# Building a binder around a carrier protein's serine

A serine sits at the start of a short helix, between an aspartate and an exposed phenylalanine. It marks our site on the bacterial protein D-alanine--poly(phosphoribitol) ligase subunit 2.

The target sequence: MSDELKDIVLKYVIDEYLEDDSEPITYDTPLISGGIVDSFSMVSLKRFLENKYKISIPDDQATPEAFDSVDKIAVLVKKFTKA

The starting design, a 92-residue minibinder: SEEEELIRRARFAKDAIVEILAKEREKAPEELKELYREEMTFSKANYEWYIERGILTEKLLERYVEGNIKFLEKNVSPEVAEEFRRLVERYR

Structure prediction before any mutation:
Amino acid sequence: MSDELKDIVLKYVIDEYLEDDSEPITYDTPLISGGIVDSFSMVSLKRFLENKYKISIPDDQATPEAFDSVDKIAVLVKKFTKA
Amino acid sequence: SEEEELIRRARFAKDAIVEILAKEREKAPEELKELYREEMTFSKANYEWYIERGILTEKLLERYVEGNIKFLEKNVSPEVAEEFRRLVERYR
């Protein structure tokens, strides 16, 4: 679950936001502060995660800090995912 | 200073995208109103976060402004996207 979640998020970021010849990113690569994920990307990613995991992430928790890496996004998603 | 200019430009861009999307949201189809609200909310939060962290650079600002332009082109119209681009470029 946890590694699979991180891999799903990582793949989404790569597929949607990176060029084919981009340098690899990792689970701890800065996404927001590194300029990889902008506001439109963040809306799309949040909606993707909400639909895939059947969760609702409140705006006050969907912060730039919470989305700044795959690791942090995984923590956020797990917070709202039921056992 | 150059940092103060970047901050002023980021705040202007933040205010511009929020105001444009607020106006467009009022006349948008119901199914797009929440999408526009989300873009407004996250744009505002991210511009403010960059400023608060003191990480703003010319490249980061340009990248984020371009993200707003792409949103407007896809989800609003090319005309509104160009309006935003011109406002931000004039304020340089």

The binder's second and third helices face that serine, the target's Ser39. Every structure and binding outcome here is a prediction from a modelled interface, with nothing measured. Each candidate is built on and compared with the reference, the best design so far.

## Around the target's Phe40

What happens when binder Lys74 becomes Gln? The lysine rests against the target's Phe40. Predicted binding is about the same, so the reference stays. Glutamine keeps the contact and binder Lys70 joins in, suggesting that position 74 needs no charge.

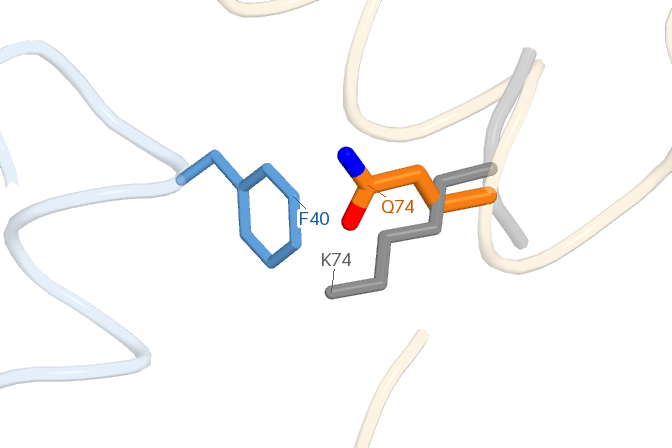
Lys74 to Gln beside Phe40, with the old side chain gray, the new one orange and target residues blue. Here and below, any dashes link polar atoms that lie close in one sampled model; the text follows the consensus of the predictions, so the two can differ.

How about shortening binder Glu39 to Asp? Glutamate hydrogen-bonds to the target's Ser39 and the backbone of Phe40. The change is predicted to make little difference and is not kept. Aspartate holds only the serine bond, so the backbone bond looks dispensable.

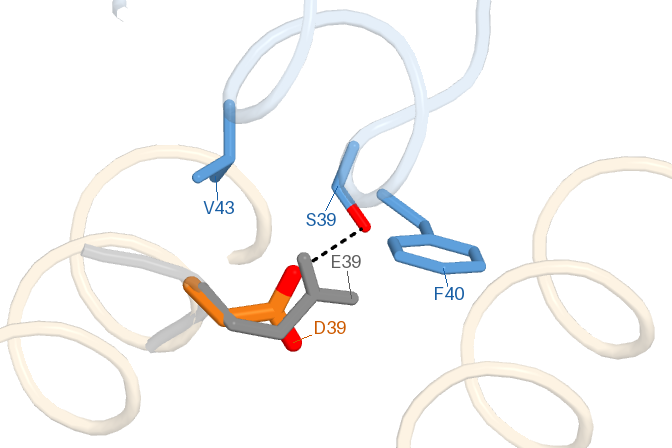
Glu39 to Asp, with the target's Ser39, Phe40 and Val43.

## The Ile32 loop and its neighbours

What does binder Tyr50 to Leu do? The tyrosine lies against the target's Ile32 and hydrogen-bonds to its backbone. This candidate is predicted to strengthen binding and becomes the reference. Leucine only grazes the loop, but binder Tyr64 now bonds to the backbone of target Ile32 and Val37, giving up the Ser39 backbone. The smaller residue may give Tyr64 room to settle.

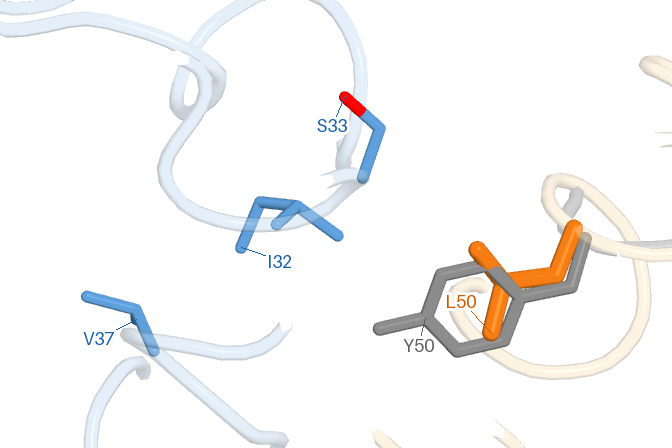
Tyr50 to Leu, with the target's Ile32, Ser33 and Val37.

What about changing binder Leu35 to Met and Leu60 to Ala together? Leu35 leans on the target's Arg47, while Leu60 brushes the loop from Ile32 to Gly35. The pair is predicted to weaken binding greatly and is dropped. Methionine scarcely reaches Arg47, alanine makes no lasting contact, and binder Arg63 loses its bond to the target's Gly35 backbone. Either change could be responsible.

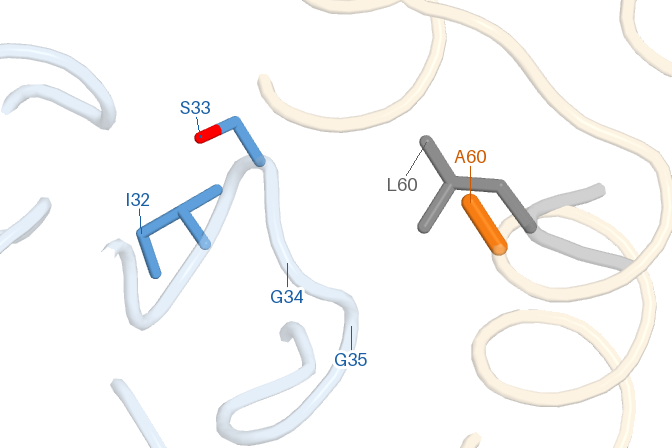
Leu60 to Ala, beside the target's Ile32, Ser33, Gly34 and Gly35.

## The target's Asp38 to Val43

Does it matter if binder Glu39 becomes Gln? The acid bonds to the target's Ser39 and Phe40 backbone. Predicted binding holds level, and the reference stands. Glutamine keeps the serine bond and lies against Phe40, so negative charge seems optional here.

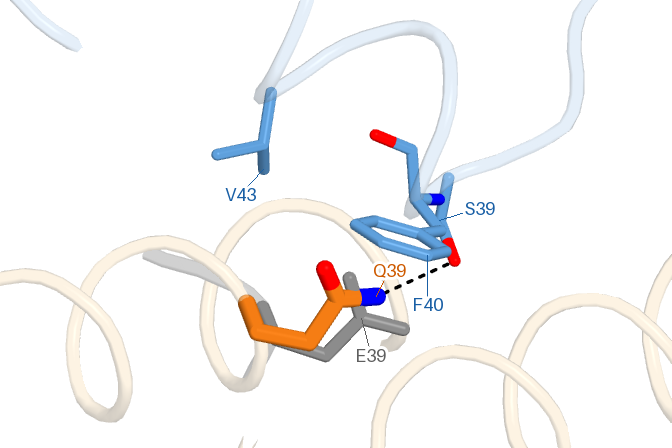
Glu39 to Gln, near the target's Ser39, Phe40 and Val43.

What follows from binder Gly67 to Thr? The glycine has only faint contact with the target's Asp38 and Phe40. Binding is predicted to weaken sharply, and glycine stays. Threonine adds a hydrogen bond to Asp38, but binder Arg63 loses its close packing there and binder Asn68 loses its bond to target Ser39. A branched side chain probably crowds a spot where the backbones approach closely.

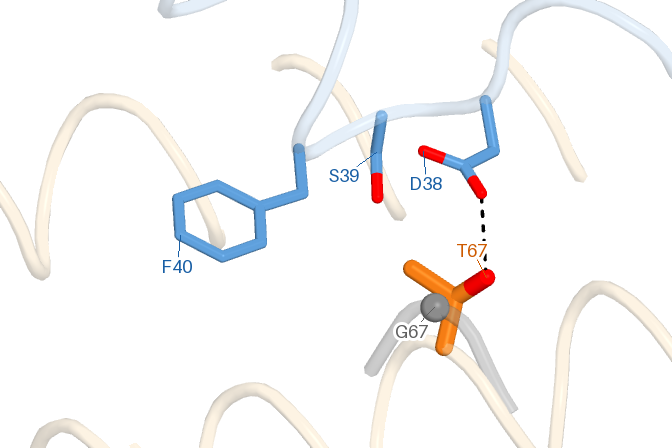
Gly67 to Thr, facing the target's Asp38, Ser39 and Phe40.

What if binder Glu39 switches to Lys? Again, the bonds to target Ser39 and Phe40 are at stake. The switch is predicted to weaken binding and is set aside. Lysine touches Phe40 but makes neither bond, and binder Arg63 loses its salt bridge to target Asp38. Positive charge may be unwelcome on a helix that also carries the target's Lys46 and Arg47.

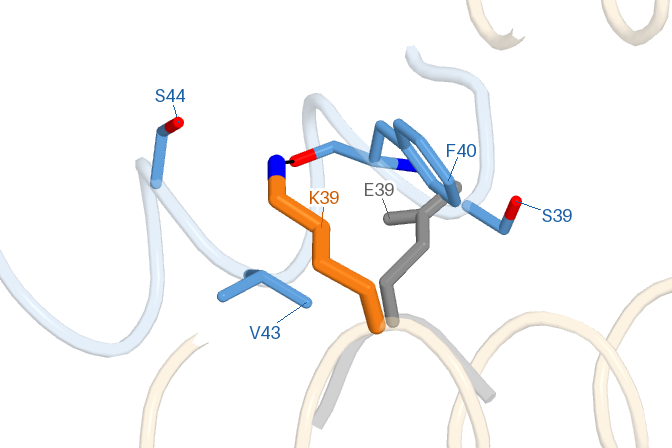
Glu39 to Lys, with the target's Ser39, Phe40, Val43 and Ser44.

How does binder Tyr64 to Trp fare? The tyrosine covers the target's Asp38 and bonds to the backbone of Ile32 and Val37. Predicted binding weakens, so tyrosine remains. Tryptophan touches Ile32, Asp38 and Ser39 but makes neither backbone bond. Its larger ring probably cannot place a polar group where the hydroxyl sits.

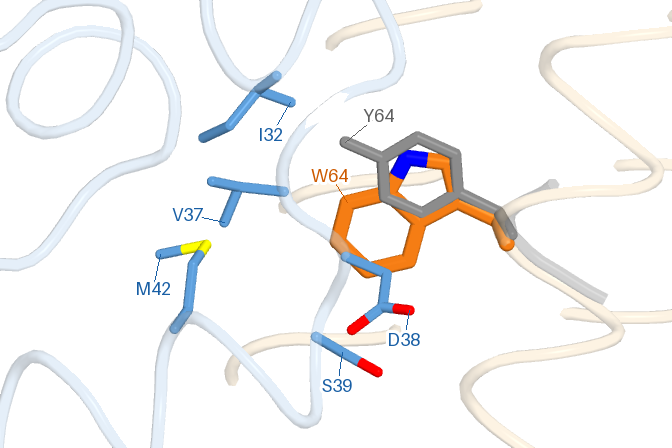
Tyr64 to Trp, among the target's Ile32, Val37, Asp38, Ser39 and Met42.

And binder Glu39 to Leu, paired with Asn75 to His? Glu39 bonds to the target's Ser39 and Phe40, while Asn75 just skims Phe40. The pair is predicted to leave binding much as it is and is not adopted. Leucine meets target Phe40 and Val43, and histidine makes no steady contact. Nonpolar packing may compensate for the lost bonds.

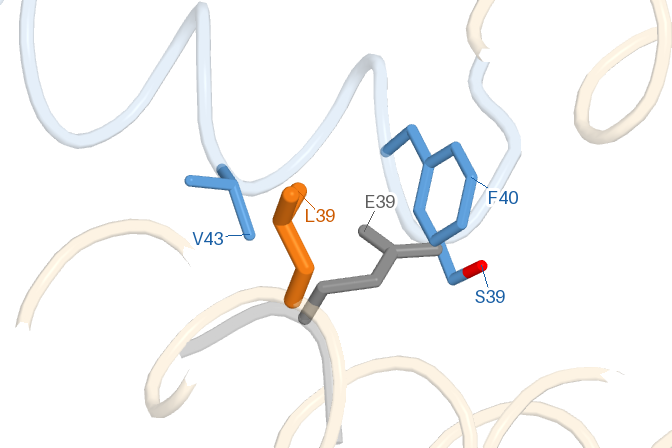
Glu39 to Leu, beside the target's Ser39, Phe40 and Val43.

What comes of enlarging binder Phe71 to Trp? Its ring sits against the target's Phe40. The model predicts much weaker binding, and the change is discarded. Tryptophan still touches Phe40, while binder Thr41 loses target Asp59. The extra bulk may shift the helices, though the contacts do not explain so large a drop.

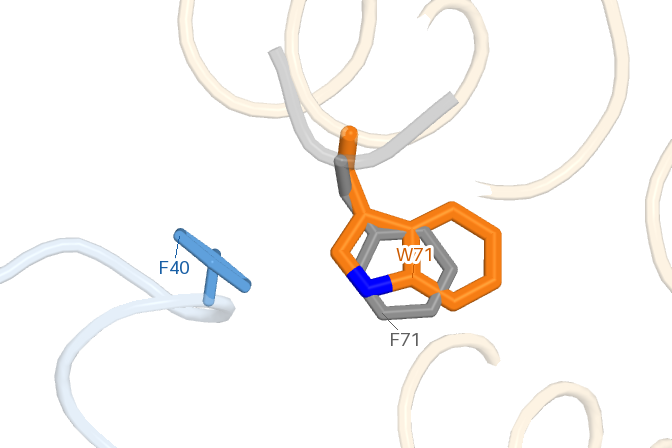
Phe71 to Trp, next to the target's Phe40.

What about binder Asn46 to Glu? Asparagine lightly touches the target's Ile32, Asp38, Ser39, Met42 and Pro64. This candidate is predicted to weaken binding and goes no further. Glutamate presses against all of them and bonds to the Ser39 backbone. Burying an acid beside Asp38 likely costs more than those contacts return.

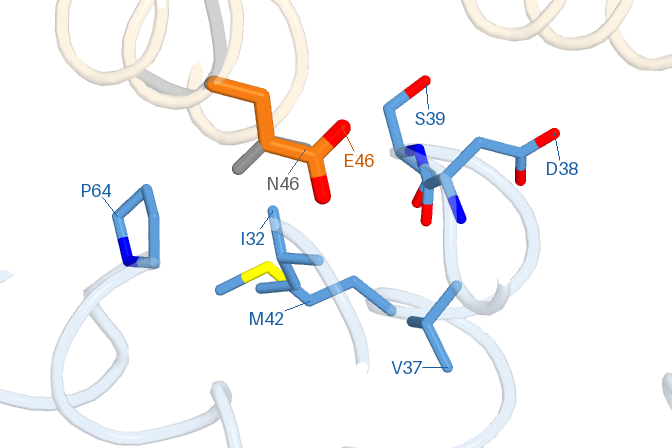
Asn46 to Glu, amid the target's Ile32, Val37, Asp38, Ser39, Met42 and Pro64.

How does the interface respond to binder Phe42 to Ile? The ring spans the target's Met42, Val43, Lys46 and Ala62. Isoleucine is predicted to strengthen binding, and this candidate becomes the reference. It keeps Met42 and Val43, gives up Lys46 and Ala62, and gains target Ser39. A compact side chain may fit this helix face more snugly.

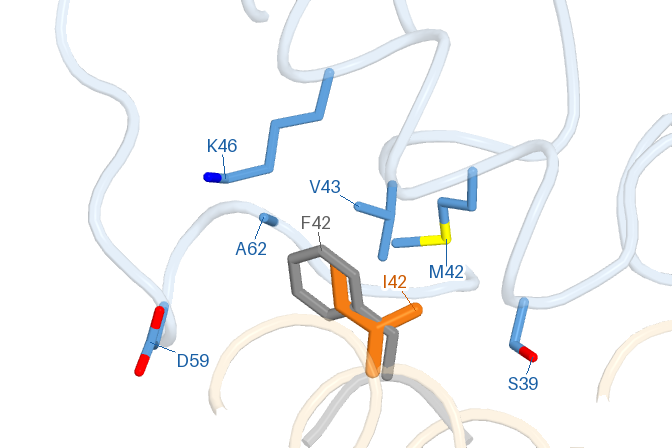
Phe42 to Ile, with the target's Ser39, Met42, Val43, Lys46, Asp59 and Ala62.

What happens with binder Glu39 to Arg? In this reference, the glutamate touches and bonds to the target's Ser39. Predicted binding weakens severely, and the change is rejected. Arginine bonds to the serine's side chain and backbone and reaches Phe40, yet binder Arg63 loses its salt bridge to target Asp38. Lysine causes the same loss, which points to positive charge as the trouble.

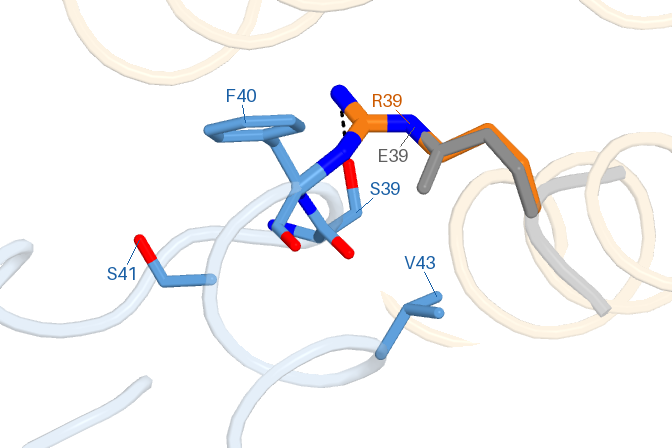
Glu39 to Arg, near the target's Ser39, Phe40, Ser41 and Val43.

## From the charged rim to the centre

Does binder Glu34 to Tyr make a difference? The glutamate sits at the edge, just within reach of the target's Arg47. Tyrosine is predicted to weaken binding and is not retained. It only brushes target Lys46 and Glu50, and binder Leu35 comes off Arg47. Losing a loose attraction to this basic patch may contribute.

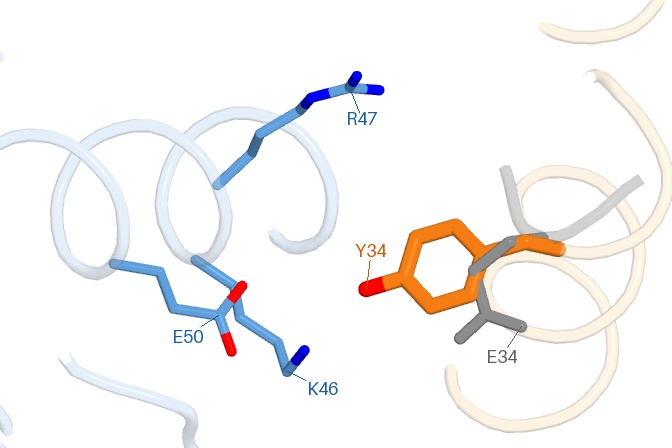
Glu34 to Tyr, by the target's Lys46, Arg47 and Glu50.

What if binder Glu39 to Gln comes with Asn68 to Asp? Both original residues hydrogen-bond to the target's Ser39. Together the changes are predicted to strengthen binding, and both enter the reference. Gln39 lies against target Val43, Asp68 hardly touches the serine, and binder Asn46 bonds to it instead. Gln39 alone is neutral on an earlier reference, hinting at a role for Asp68, but that change is not tested separately.

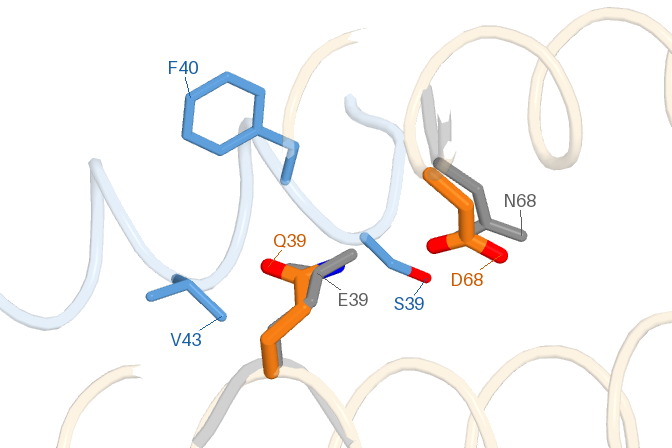
Glu39 to Gln and Asn68 to Asp, around the target's Ser39, Phe40 and Val43.

What does binder Leu60 to Val do? Leucine skims the target's loop from Ile32 to Gly35. Binding is predicted to weaken, so leucine stays. Valine retains only a light touch on Ser33. As the alanine candidate also hints, leucine's length may fill useful space here.

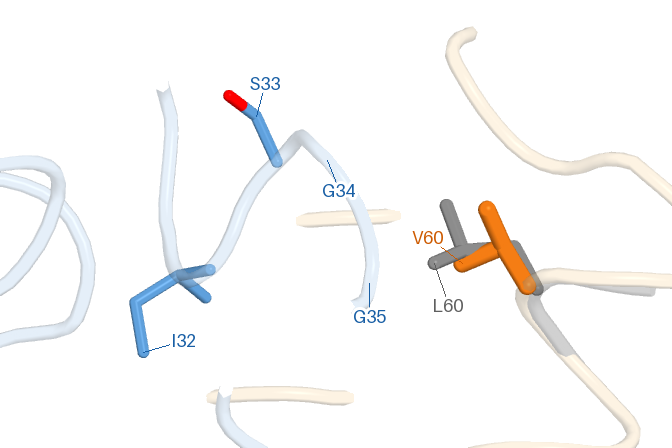
Leu60 to Val, beside the target's Ile32, Ser33, Gly34 and Gly35.

How about binder Arg37 to Met, with Gln39 back to Glu? Arg37 forms a salt bridge with the target's Asp59, and Gln39 touches Val43. The combination is predicted to weaken binding and is left behind. Methionine makes no lasting contact, binder Thr41 also loses Asp59, and glutamate moves to target Ser39 and Phe40. The missing bridge is a plausible cause, though restoring an acid near binder Asp68 could also matter.

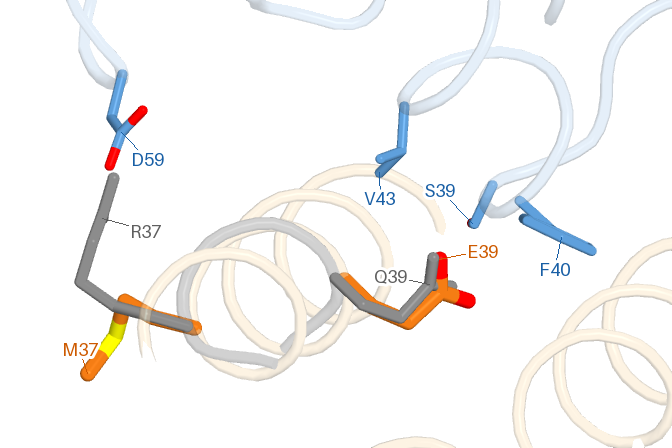
Gln39 to Glu and Arg37 to Met, with the target's Ser39, Phe40, Val43 and Asp59.

What results from binder Glu38 to Leu plus Asn46 to Ile? Glu38 forms salt bridges with the target's Lys46 and Arg47, close to its like-charged Glu50, while Asn46 bonds to target Ser39. Predicted binding is weaker, and neither change is kept. Leucine rests on target Val43, Lys46 and Arg47, and isoleucine on Ile32, Ser39, Met42 and Pro64. The added packing apparently cannot replace the polar pairings, though the two effects cannot be separated.

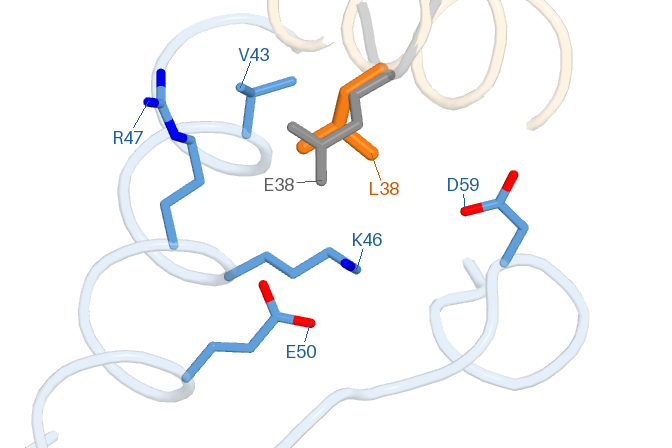
Glu38 to Leu, with the target's Val43, Lys46, Arg47, Glu50 and Asp59.

And binder Gln39 to Met alongside Tyr64 to Gln? Gln39 touches the target's Val43, while Tyr64 covers Asp38 and bonds to the Ile32 and Val37 backbone. No clear change in binding is predicted, so the reference holds. Methionine spreads over target Ser39, Phe40 and Val43, while Gln64 keeps Asp38 and bonds to Ser39. These gains may offset the lost backbone bonds.

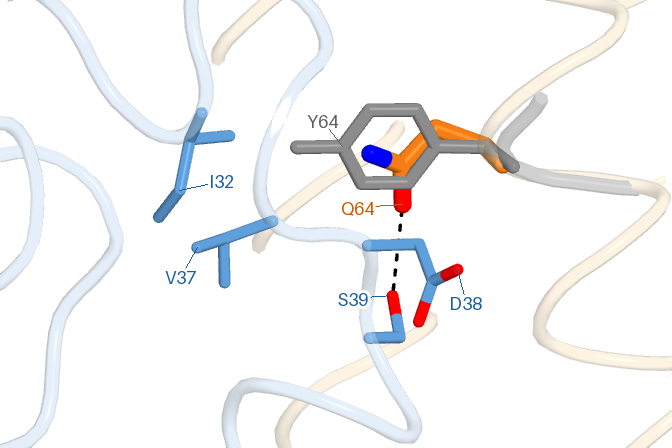
Tyr64 to Gln, among the target's Ile32, Val37, Asp38 and Ser39.

## The whole interface

The best design carries Tyr50 to Leu, Phe42 to Ile, Glu39 to Gln and Asn68 to Asp. It is predicted to bind far more strongly than the start, with a confidently modelled interface.

Its sequence: SEEEELIRRARFAKDAIVEILAKEREKAPEELKELYREQMTISKANYEWLIERGILTEKLLERYVEGDIKFLEKNVSPEVAEEFRRLVERYR

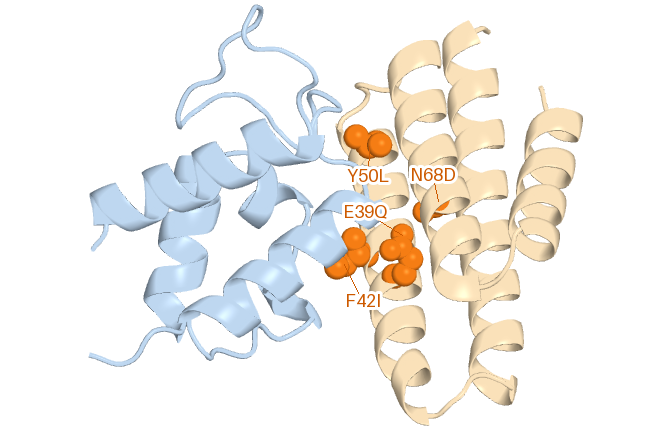
The final complex, with the target pale blue, the binder pale orange and the changed side chains as orange spheres.

What does this target want? At the centre, the predictions favor compact binder residues: Ile42 against target Met42 and Val43, Asn46 bonding to target Ser39, and Gly67 leaving clearance. Binder position 39 accepts acidic, neutral polar or, in paired changes, nonpolar residues, with Gln39 and Asp68 the favored combination.

Along the target's Ile32 to Asp38 loop, they favor binder Tyr64 and Arg63 for backbone bonds, with leucines at 50 and 60 nearby. Binder Trp49, never varied, covers target Ile32 and Pro64, while binder Phe71, Lys70 and Lys74 surround target Phe40. At the rim, the favored designs keep opposite charges paired: binder Arg37 with target Asp59, and binder Glu38 with target Lys46 and Arg47.

On the binder, the predictions argue against positive charge at 39, glutamate at 46, tyrosine at 34, shorter side chains at 60, threonine at 67, and tryptophan at 64 or 71. Around this serine, they favor close fit and compatible charge over sheer contact.